# Reading a minibinder interface on queuine tRNA-ribosyltransferase

The starting design is an 88-residue helical minibinder directed at queuine tRNA-ribosyltransferase from Bacillota. Every structure and binding effect described here is computed rather than measured.

Target sequence: MPKNKIRYLMGVGTPGNILEGVKRGIDLFDCVMPSRNARHGHLFTKRGIININNVKYEKDDYPIDTGCGCSTCQRHSKAYIRHLLKSGEMLGMRLCVTHNLYFYNMLTADIRDSLDNGTFEQFYCRNVDLLDTRI

Starting binder: GAFLEMLVSVVLFEKKYGKDATFEQMFDFVKELVARLRKKYPDDFPGKADKEPEINESDLRIVYELWKADKNGEAPGLLAMFVENVLN

Backbone model:
Amino acid sequence: MPKNKIRYLMGVGTPGNILEGVKRGIDLFDCVMPSRNARHGHLFTKRGIININNVKYEKDDYPIDTGCGCSTCQRHSKAYIRHLLKSGEMLGMRLCVTHNLYFYNMLTADIRDSLDNGTFEQFYCRNVDLLDTRI
Amino acid sequence: GAFLEMLVSVVLFEKKYGKDATFEQMFDFVKELVARLRKKYPDDFPGKADKEPEINESDLRIVYELWKADKNGEAPGLLAMFVENVLN
């Protein structure tokens, strides 16, 4: 991996702006941590895991996960993202990584909250099968 | 399943060490977690239950530096994504 690109990324943003660094540092994901889920088009939602490459999404004008606050879901449809991935556009992978990272951040925060307020068992039982379901 | 257990494990690591975690502690955590999940959920990781986890230290060092600099609670998600990539 080019050391200059890593140093550029680490020096660019304000402290704690990890998501912005990830969006600007596509080389970071290509060189440091290629996301298996983004590479394969597997995207997490509150209802389970989708494969965005599936033909059923070819004309699907809805976002990856309705109600998701990430920039990908706020701006782009499943059909658009699928097109970008099929075309080999790096933007498609960055949009997928942005969504999945947001989803991971949301879930880790929910897990932390449920541990802190004593509701973890209910949270776990509700989600353990649902989140791993492929749809 | 393996996905949720991975996320819970990362949150527990955060609660235990916080920003005081050392790189060596994070490396050992990732190695142990990957090995354990592969053995516990072998159908999710076919052929990998007994495989030594392959962890790129340079890549994890970058995740570690972001963990130390994290102000918005976003580093746990990034570490989880790193663990998932090693798992598969």

The binder's helix 1 lays Phe3, Leu4, Leu7, Val8 and Val11 against a largely nonpolar target surface, while its Glu14 and Lys15 form salt bridges with target Arg112 and Asp116. Helix 4 sets Met81 among target Phe29, Ser35, Asn100, Leu101 and Tyr104.

Each round mutates the template, the best binder so far, which stays in place unless a variant beats it. Mutations come in groups, so individual explanations are inferences.

## Helix 4 and its surroundings

Round 1. Binder Asp70 has no steady contact, and Leu78 rests on target Leu101. Is D70E/L78F expected to increase affinity?

Result: No, a large decrease is expected. The variant has no reliable pose. A rigid ring may fit poorly at position 78, but no contacts are available to confirm this.

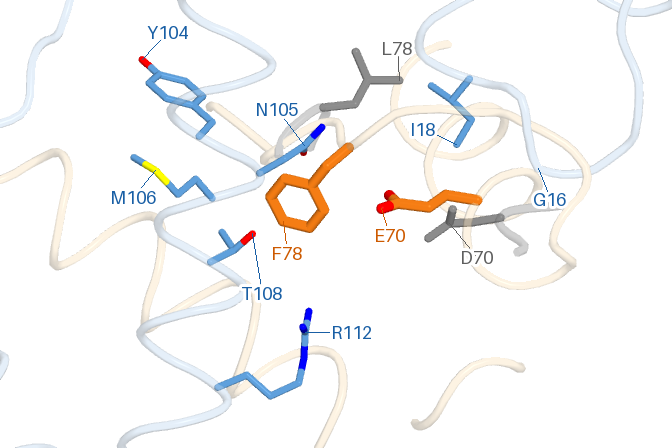
L78F and D70E overlaid on the template's pose near target Ile18, Tyr104 and Asn105, with old side chains gray, new ones orange and target residues blue. These views use one predicted model apiece and draw its polar contacts as dashes; only those that persist from model to model count as bonds in the text.

Round 2. Binder Phe82 lies against target Met33, while Asp70 lacks a partner. Is predicted complex formation favoured or disfavoured by D70V/F82H?

Result: Strongly disfavoured, with no dependable pose predicted. Polar histidine may suit methionine less well than phenylalanine does, or valine may disturb the binder's loop.

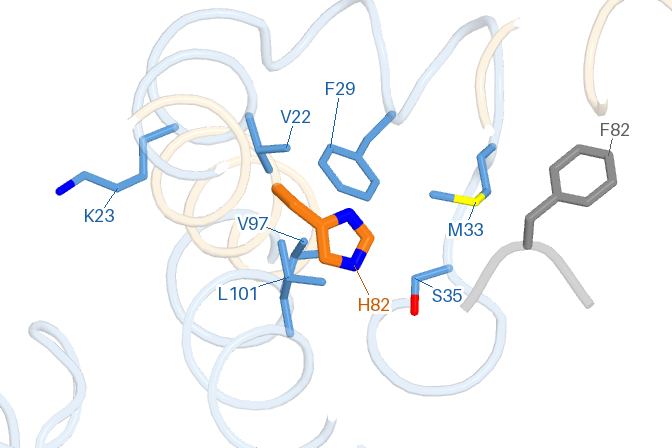
F82H overlaid on the template's pose near target Phe29, Met33 and Leu101.

Round 3. Binder Leu7 touches target Leu107 and Thr108, Gly77 hydrogen-bonds through its backbone to target Asn105, and Leu78 meets target Leu101. Would L7F/G77S/L78K be predicted to bind less well than the template?

Result: Yes, far less well in the prediction, and its placement is uncertain. Added bulk at 7 and 77, or charge beside a target leucine, could be responsible.

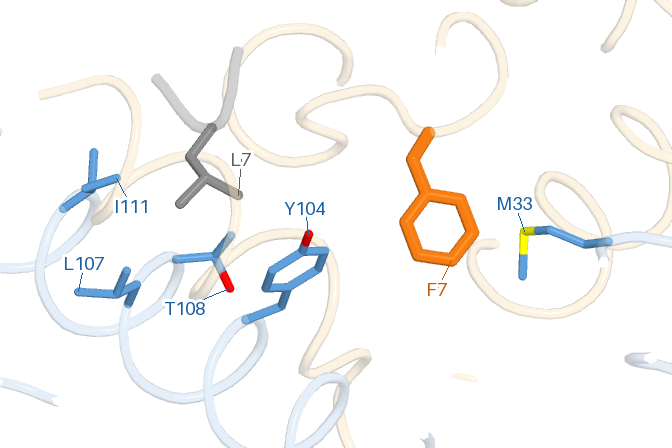
L7F overlaid on the template's pose near target Tyr104, Leu107 and Thr108.

## The central helices of the target

Round 4. Binder Val8 packs against target Ile111 and Phe120, while Ala21 and Leu66 have no lasting contacts. Would V8T/A21P/L66Q hurt the binder's modelled grip?

Result: No, it is predicted to improve it, and this variant becomes the template. Thr8, shaped much like valine, keeps both partners. Gln66 reaches target Leu28, and binder Leu4 adds target Ile111. Pro21 makes no steady contact but might stiffen its loop.

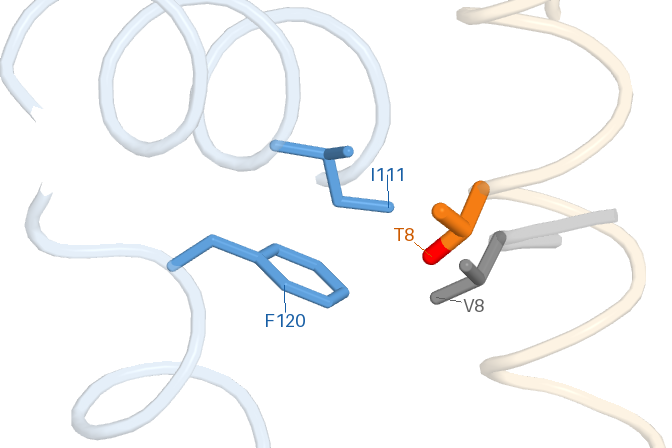
V8T beside target Ile111 and Phe120.

Round 5. Binder Leu4 touches target Ile111, Tyr124, Asn127 and Val128; Leu7 touches target Tyr104, Leu107 and Thr108; Ala80 shares that tyrosine. How does L4I/L7N/A80W stack up against the template on predicted binding?

Result: Far behind it, with no credible pose. Asparagine puts a polar amide on a greasy surface, and tryptophan may not fit where alanine sits.

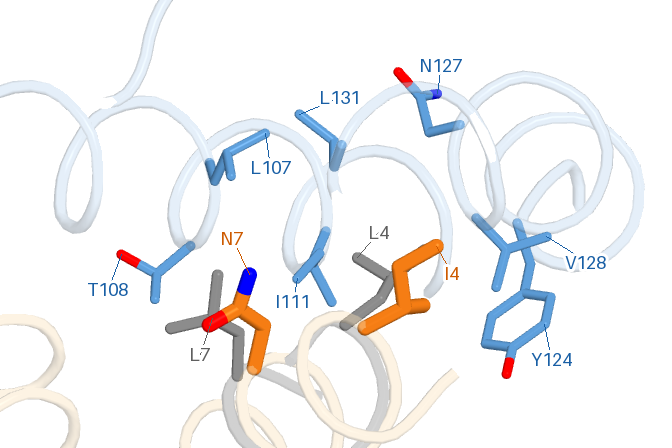
L4I and L7N overlaid on the template's pose near target Leu107, Ile111 and Tyr124.

Round 6. Binder Glu84 hydrogen-bonds to target Asn37 and Tyr104, and Val63 has no regular partner. What is the predicted effect of V63M/E84M on recognition of the target?

Result: Predicted recognition suffers badly. Met63 reaches target Leu28, but Met84 only leans on target Tyr104, with both hydrogen bonds gone. The pose shifts and binder Leu7, Ala80 and Met81 each lose a contact, suggesting that those bonds help position helix 4.

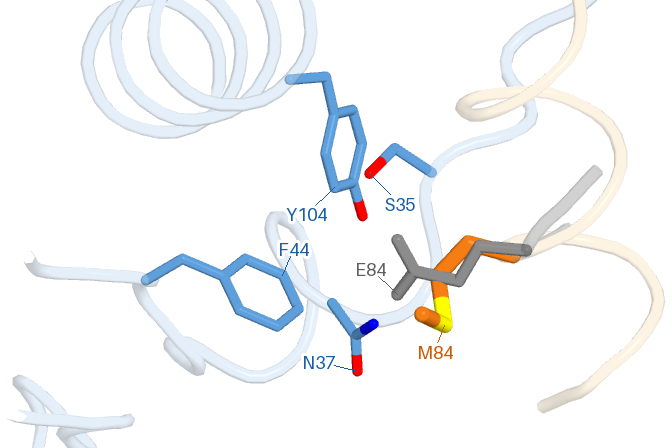
E84M near target Asn37, Phe44 and Tyr104.

Round 7. Binder Leu4 sits between target Ile111 and Val128, Glu14 pairs with target Arg112, and the Glu74 backbone bonds to target Asn105. Is L4F/E14D/E74R expected to increase affinity?

Result: No, a decrease is expected. Phe4 spreads onto target Phe120, Phe123 and Leu131, and Asp14 keeps the salt bridge. However, Arg74 loses the backbone bond and binder Lys15 now lies near target Arg112. That repulsion may help offset the extra packing.

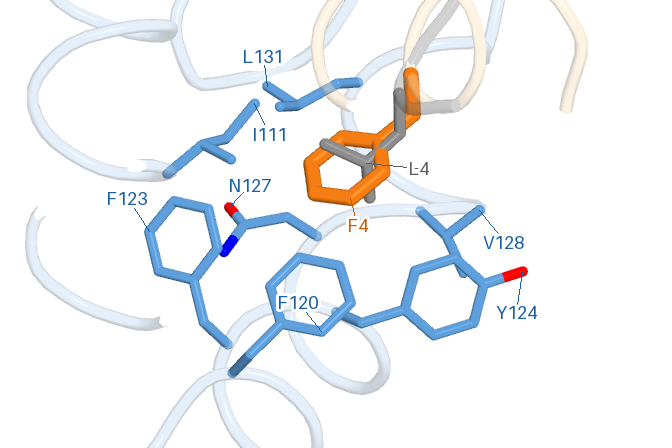
L4F among target Ile111, Phe120, Phe123 and Tyr124.

Round 8. Binder Glu14 forms a salt bridge with target Arg112, and Ile62 grazes target Leu28 and Cys31. Is predicted complex formation favoured or disfavoured by E14Q/I62F?

Result: Disfavoured in the model. Phe62 settles on target Val32, and Gln14 still hydrogen-bonds to the arginine. A neutral amide cannot supply the charge attraction, which plausibly contributes to the loss.

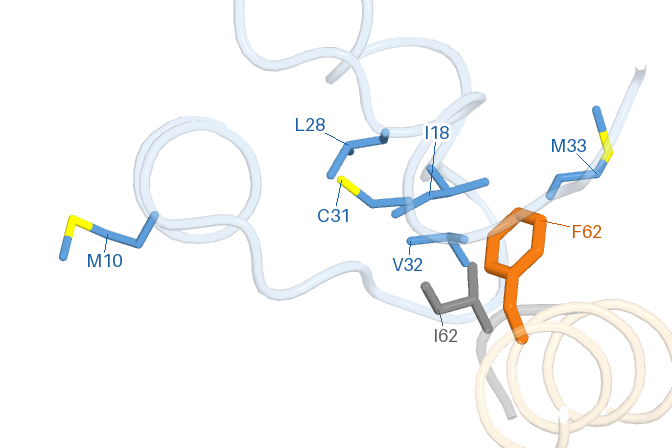
I62F near target Leu28, Cys31 and Val32.

Round 9. Binder Leu7 covers target Tyr104, Leu107 and Thr108, while Leu78 only brushes target Leu28 and Leu101. Would L7A/L78E be predicted to bind less well than the template?

Result: Yes, predicted binding is weaker. Ala7 retains only target Leu107, Glu78 brings a charge against target Leu101, and binder Gly77 loses its backbone bond. New contacts elsewhere on helix 1 apparently do not compensate.

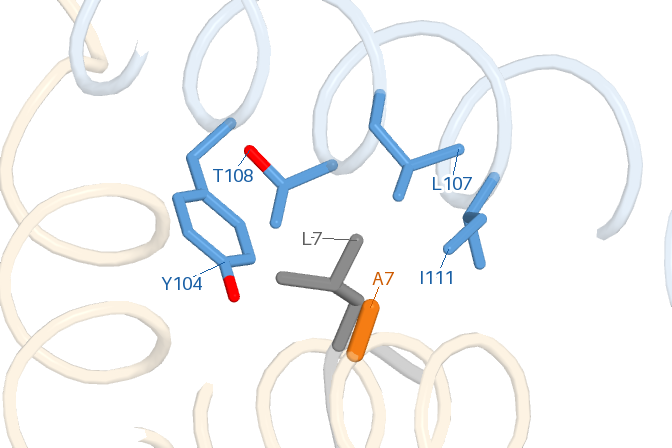
L7A near target Tyr104, Leu107 and Thr108.

## Helix 1 and the neighbouring face of helix 4

Round 10. Binder Phe3 contacts target Phe44, Tyr104 and Leu107, and Glu84 bonds to target Asn37 and Tyr104. Would F3L/E84H hurt the modelled grip?

Result: No, a better grip is predicted, and both mutations enter the template. His84 keeps both hydrogen bonds, unlike the earlier methionine, and also packs against target Phe44. Leu3 retains only Phe44, so its smaller size may leave room for the histidine ring.

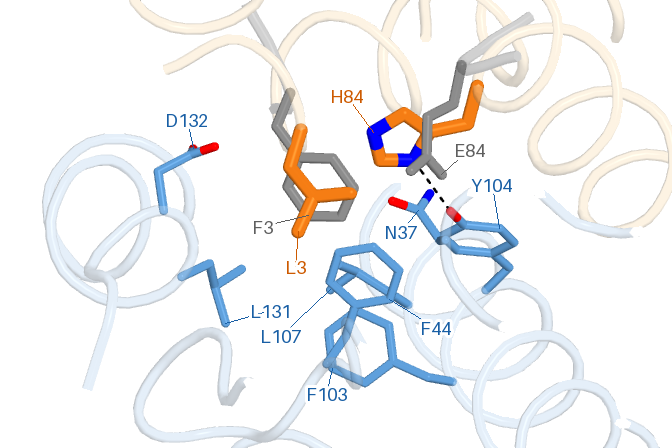
F3L and E84H around target Asn37, Phe44 and Tyr104.

Round 11. Binder Leu4, Thr8 and Val11 all touch target Ile111 and its neighbours, and Pro76 rests on target Thr108. How does L4Y/T8V/V11L/P76D stack up against the template on predicted binding?

Result: Far behind it, and no pose can be trusted. Larger side chains at 4 and 11 may crowd helix 1, while aspartate replaces a nonpolar contact with a charge.

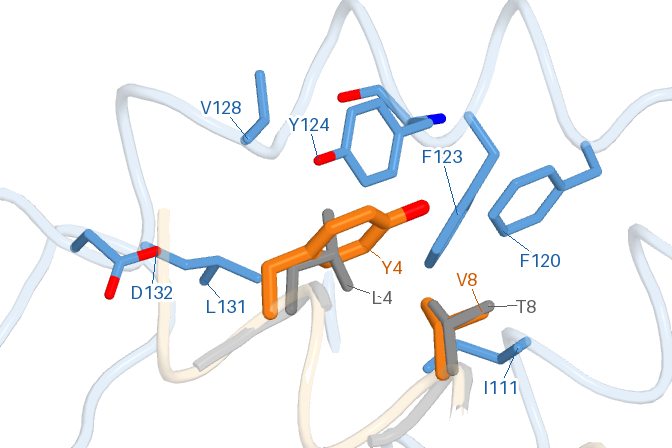
L4Y and T8V overlaid on the template's pose near target Ile111, Phe120 and Tyr124.

Round 12. Binder Ala2 skims target Asp132, Leu3 meets target Phe44, Lys15 engages target Leu115 and Asp116, and Gly77 lies lightly against the target helix bearing Asn105. How is A2K/L3H/K15V/G77W predicted to affect recognition?

Result: Modelled recognition suffers greatly, leaving no reliable pose. Valine cannot form the salt bridge, and tryptophan probably needs more space than glycine leaves.

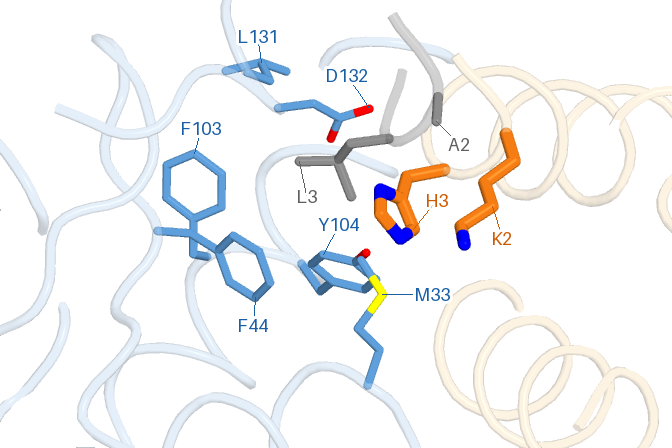
L3H and A2K near target Phe44, Leu131 and Asp132.

Round 13. Binder Gly1 hardly touches target Tyr124, Val128 and Asp132, while Leu78 packs against target Phe29 and Leu101. Is G1A/L78K expected to increase affinity?

Result: No, a decrease is expected. Ala1 gains a backbone bond to target Asp132, but Lys78 and binder Met81 both lose target Phe29. This patch seems to prefer a nonpolar partner.

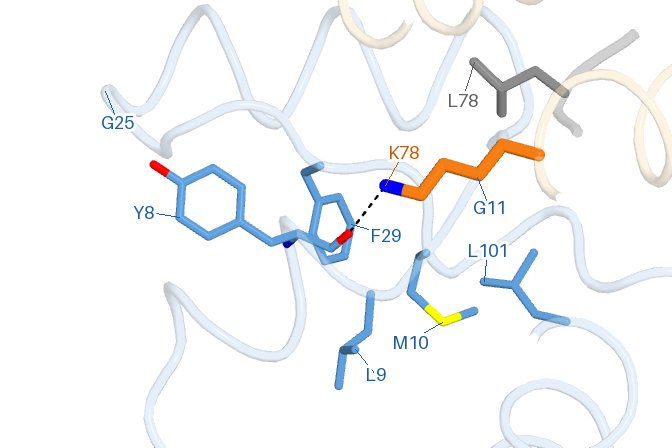
L78K near target Gly25, Phe29 and Leu101.

Round 14. Binder Thr8 touches target Ile111 and Phe120, and Leu78 target Phe29 and Leu101. Asn85 packs on target Met33 and Ser35 and bonds to the backbone of Pro34 and Arg36. Is predicted complex formation favoured or disfavoured by T8V/L78F/N85S?

Result: Disfavoured in the prediction. Val8 keeps the same partners, but Phe78 trades target Phe29 for Leu28. Ser85 retains only target Ser35, probably being too short to bond to the loop's backbone.

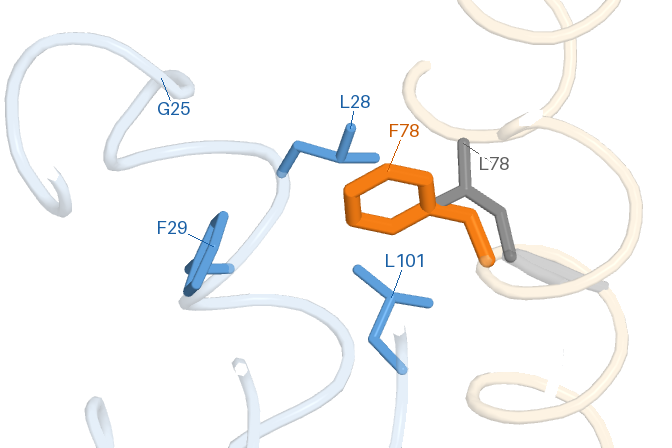
L78F near target Leu28, Phe29 and Leu101.

Round 15. Binder Ala2 grazes target Asp132; Leu4 contacts target Ile111, Tyr124, Asn127 and Val128; Ile62 touches target Leu28; Phe27 has no steady partner. Would A2V/L4V/F27Y/I62L be predicted to bind less well than the template?

Result: No, it is predicted to bind better and becomes the template. Val4 gives up target Ile111, while binder Gly1, Val2 and Glu5 gain hydrogen bonds to target Val128, Asp132 and Tyr124 respectively. The smaller valine may let the helix tip sit closer. Leu62 adds target Met33, and Tyr27 makes no steady contact.

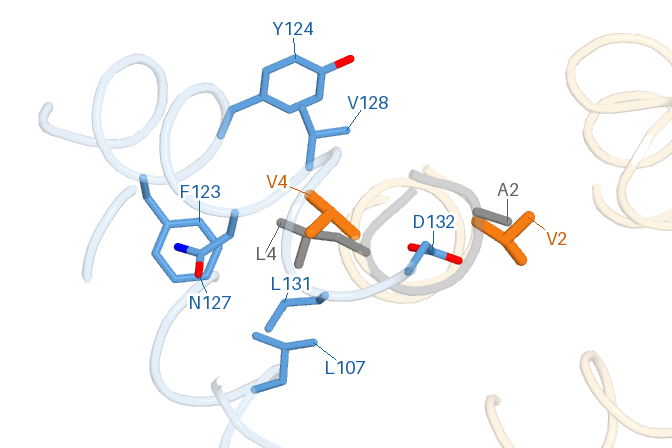
L4V and A2V near target Tyr124, Val128 and Asp132.

## Around the edges of the interface

Round 16. Binder Val11 packs against target Thr108, Ile111 and Arg112, Glu14 pairs with that arginine, and Glu74 skims target Val22 and Asn105. Would V11A/E14K/E74K hurt the modelled grip?

Result: Yes, predicted binding weakens sharply, with no dependable pose. Lysine at 14 would repel the arginine, and alanine at 11 probably leaves a gap.

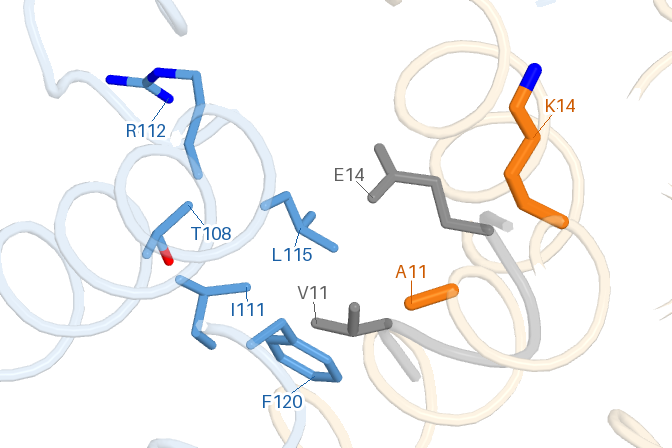
V11A and E14K overlaid on the template's pose near target Ile111 and Arg112.

Round 17. Binder Leu3 contacts target Phe44, Leu131 and Asp132, and Phe82 target Phe29 and Met33. Leu12 only brushes target Leu115, as Glu74 does target Val22 and Asn105. How does L3A/L12F/E74R/F82I stack up against the template on predicted binding?

Result: Far behind it, without a credible pose. Shrinking the side chains at 3 and 82 may strip packing from two patches at once.

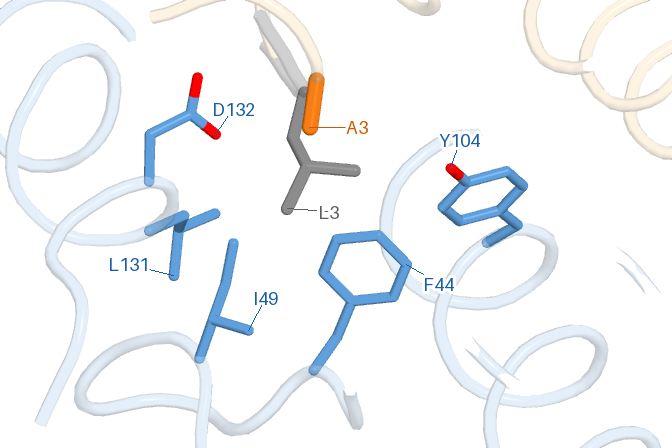
L3A overlaid on the template's pose near target Phe44, Leu131 and Asp132.

Round 18. Binder Glu65 grazes target Met10, Leu78 meets target Gly25, Phe29 and Leu101, and Phe82 covers target Phe29 and Met33. What is the predicted effect of E65L/L78R/F82Y on recognition?

Result: Predicted recognition suffers. Arg78 gains a salt bridge with target Asp30 but loses Gly25, Tyr82 loses Phe29, and Leu65 merely skims target Val22. Binder Leu3 also leaves target Leu131 and Asp132. The lost packing seems to outweigh the new charge pair.

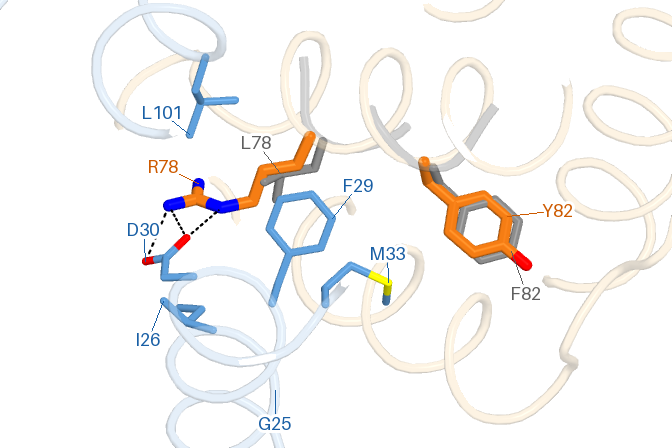
L78R and F82Y near target Phe29, Asp30 and Met33.

Round 19. Binder Glu65, Gly73 and Glu74 make only glancing contacts among target Met10, Val22 and Asn105, and Ala80 rests on target Tyr104. Is E65D/G73Q/E74D/A80I expected to increase affinity?

Result: No, a decrease is expected. Gln73 makes a backbone bond to target Arg112 and Asp74 bonds to target Asn17, while Asp65 has no steady partner. Ile80 keeps target Tyr104, but binder Met6 loses it and Leu78 loses target Leu101. The bulkier isoleucine may nudge helix 4 out of place.

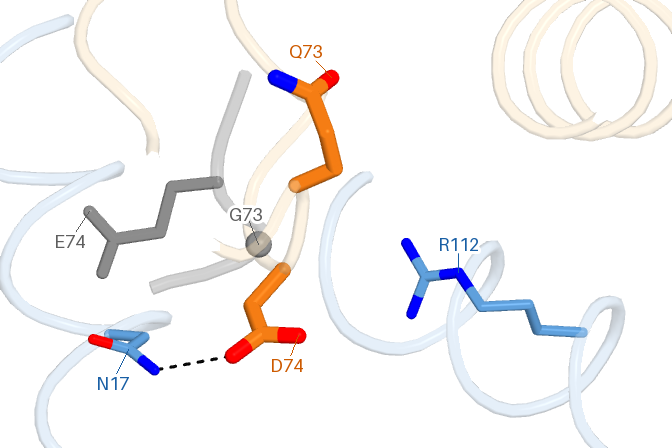
E74D and G73Q near target Asn17 and Arg112, with the old binder laid onto the new pose.

## What this target wants

The best design comes from round 15 and carries V8T/A21P/L66Q, F3L/E84H and A2V/L4V/F27Y/I62L. It is predicted to bind far better than the start, with a confidently modelled interface.

Final binder: GVLVEMLTSVVLFEKKYGKDPTFEQMYDFVKELVARLRKKYPDDFPGKADKEPEINESDLRLVYEQWKADKNGEAPGLLAMFVHNVLN

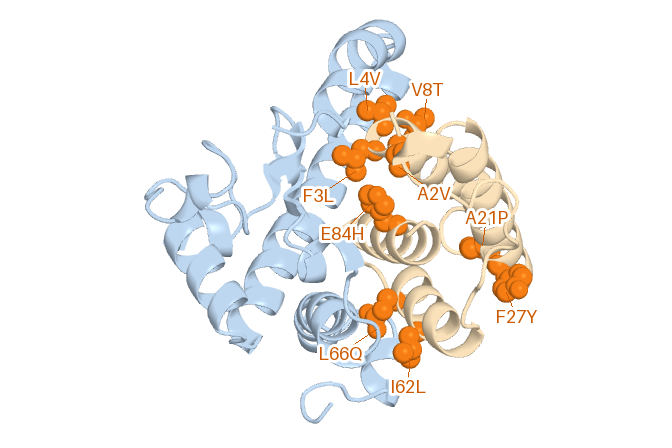
The final complex, with the target pale blue, the binder pale orange and side chains that differ from the start as orange spheres.

Along binder helix 1, the predictions favour modestly sized side chains: leucine at 3 and 7, valine at 4 and 11, and threonine at 8, where valine makes the same contacts. Beyond that stripe they favour Glu14 and Lys15, opposite target Arg112 and Asp116.

On helix 4, they favour small residues at 77 and 80, with Leu78, Met81 and Phe82 covering the target's nonpolar Phe29, Met33 and Leu101. Met81 is never mutated, so its case rests on contacts alone. Binder His84 and Asn85 supply hydrogen bonds to target Tyr104 and the Met33 to Asn37 loop.

The predictions argue against charge or a ring at binder position 78, rings at 4, neutralising or reversing Glu14, and giving up the hydrogen bonds at 84 and 85, though each change is tested only alongside others. They favour keeping the central packing and polar pairs intact over exchanging them for new contacts at the edges.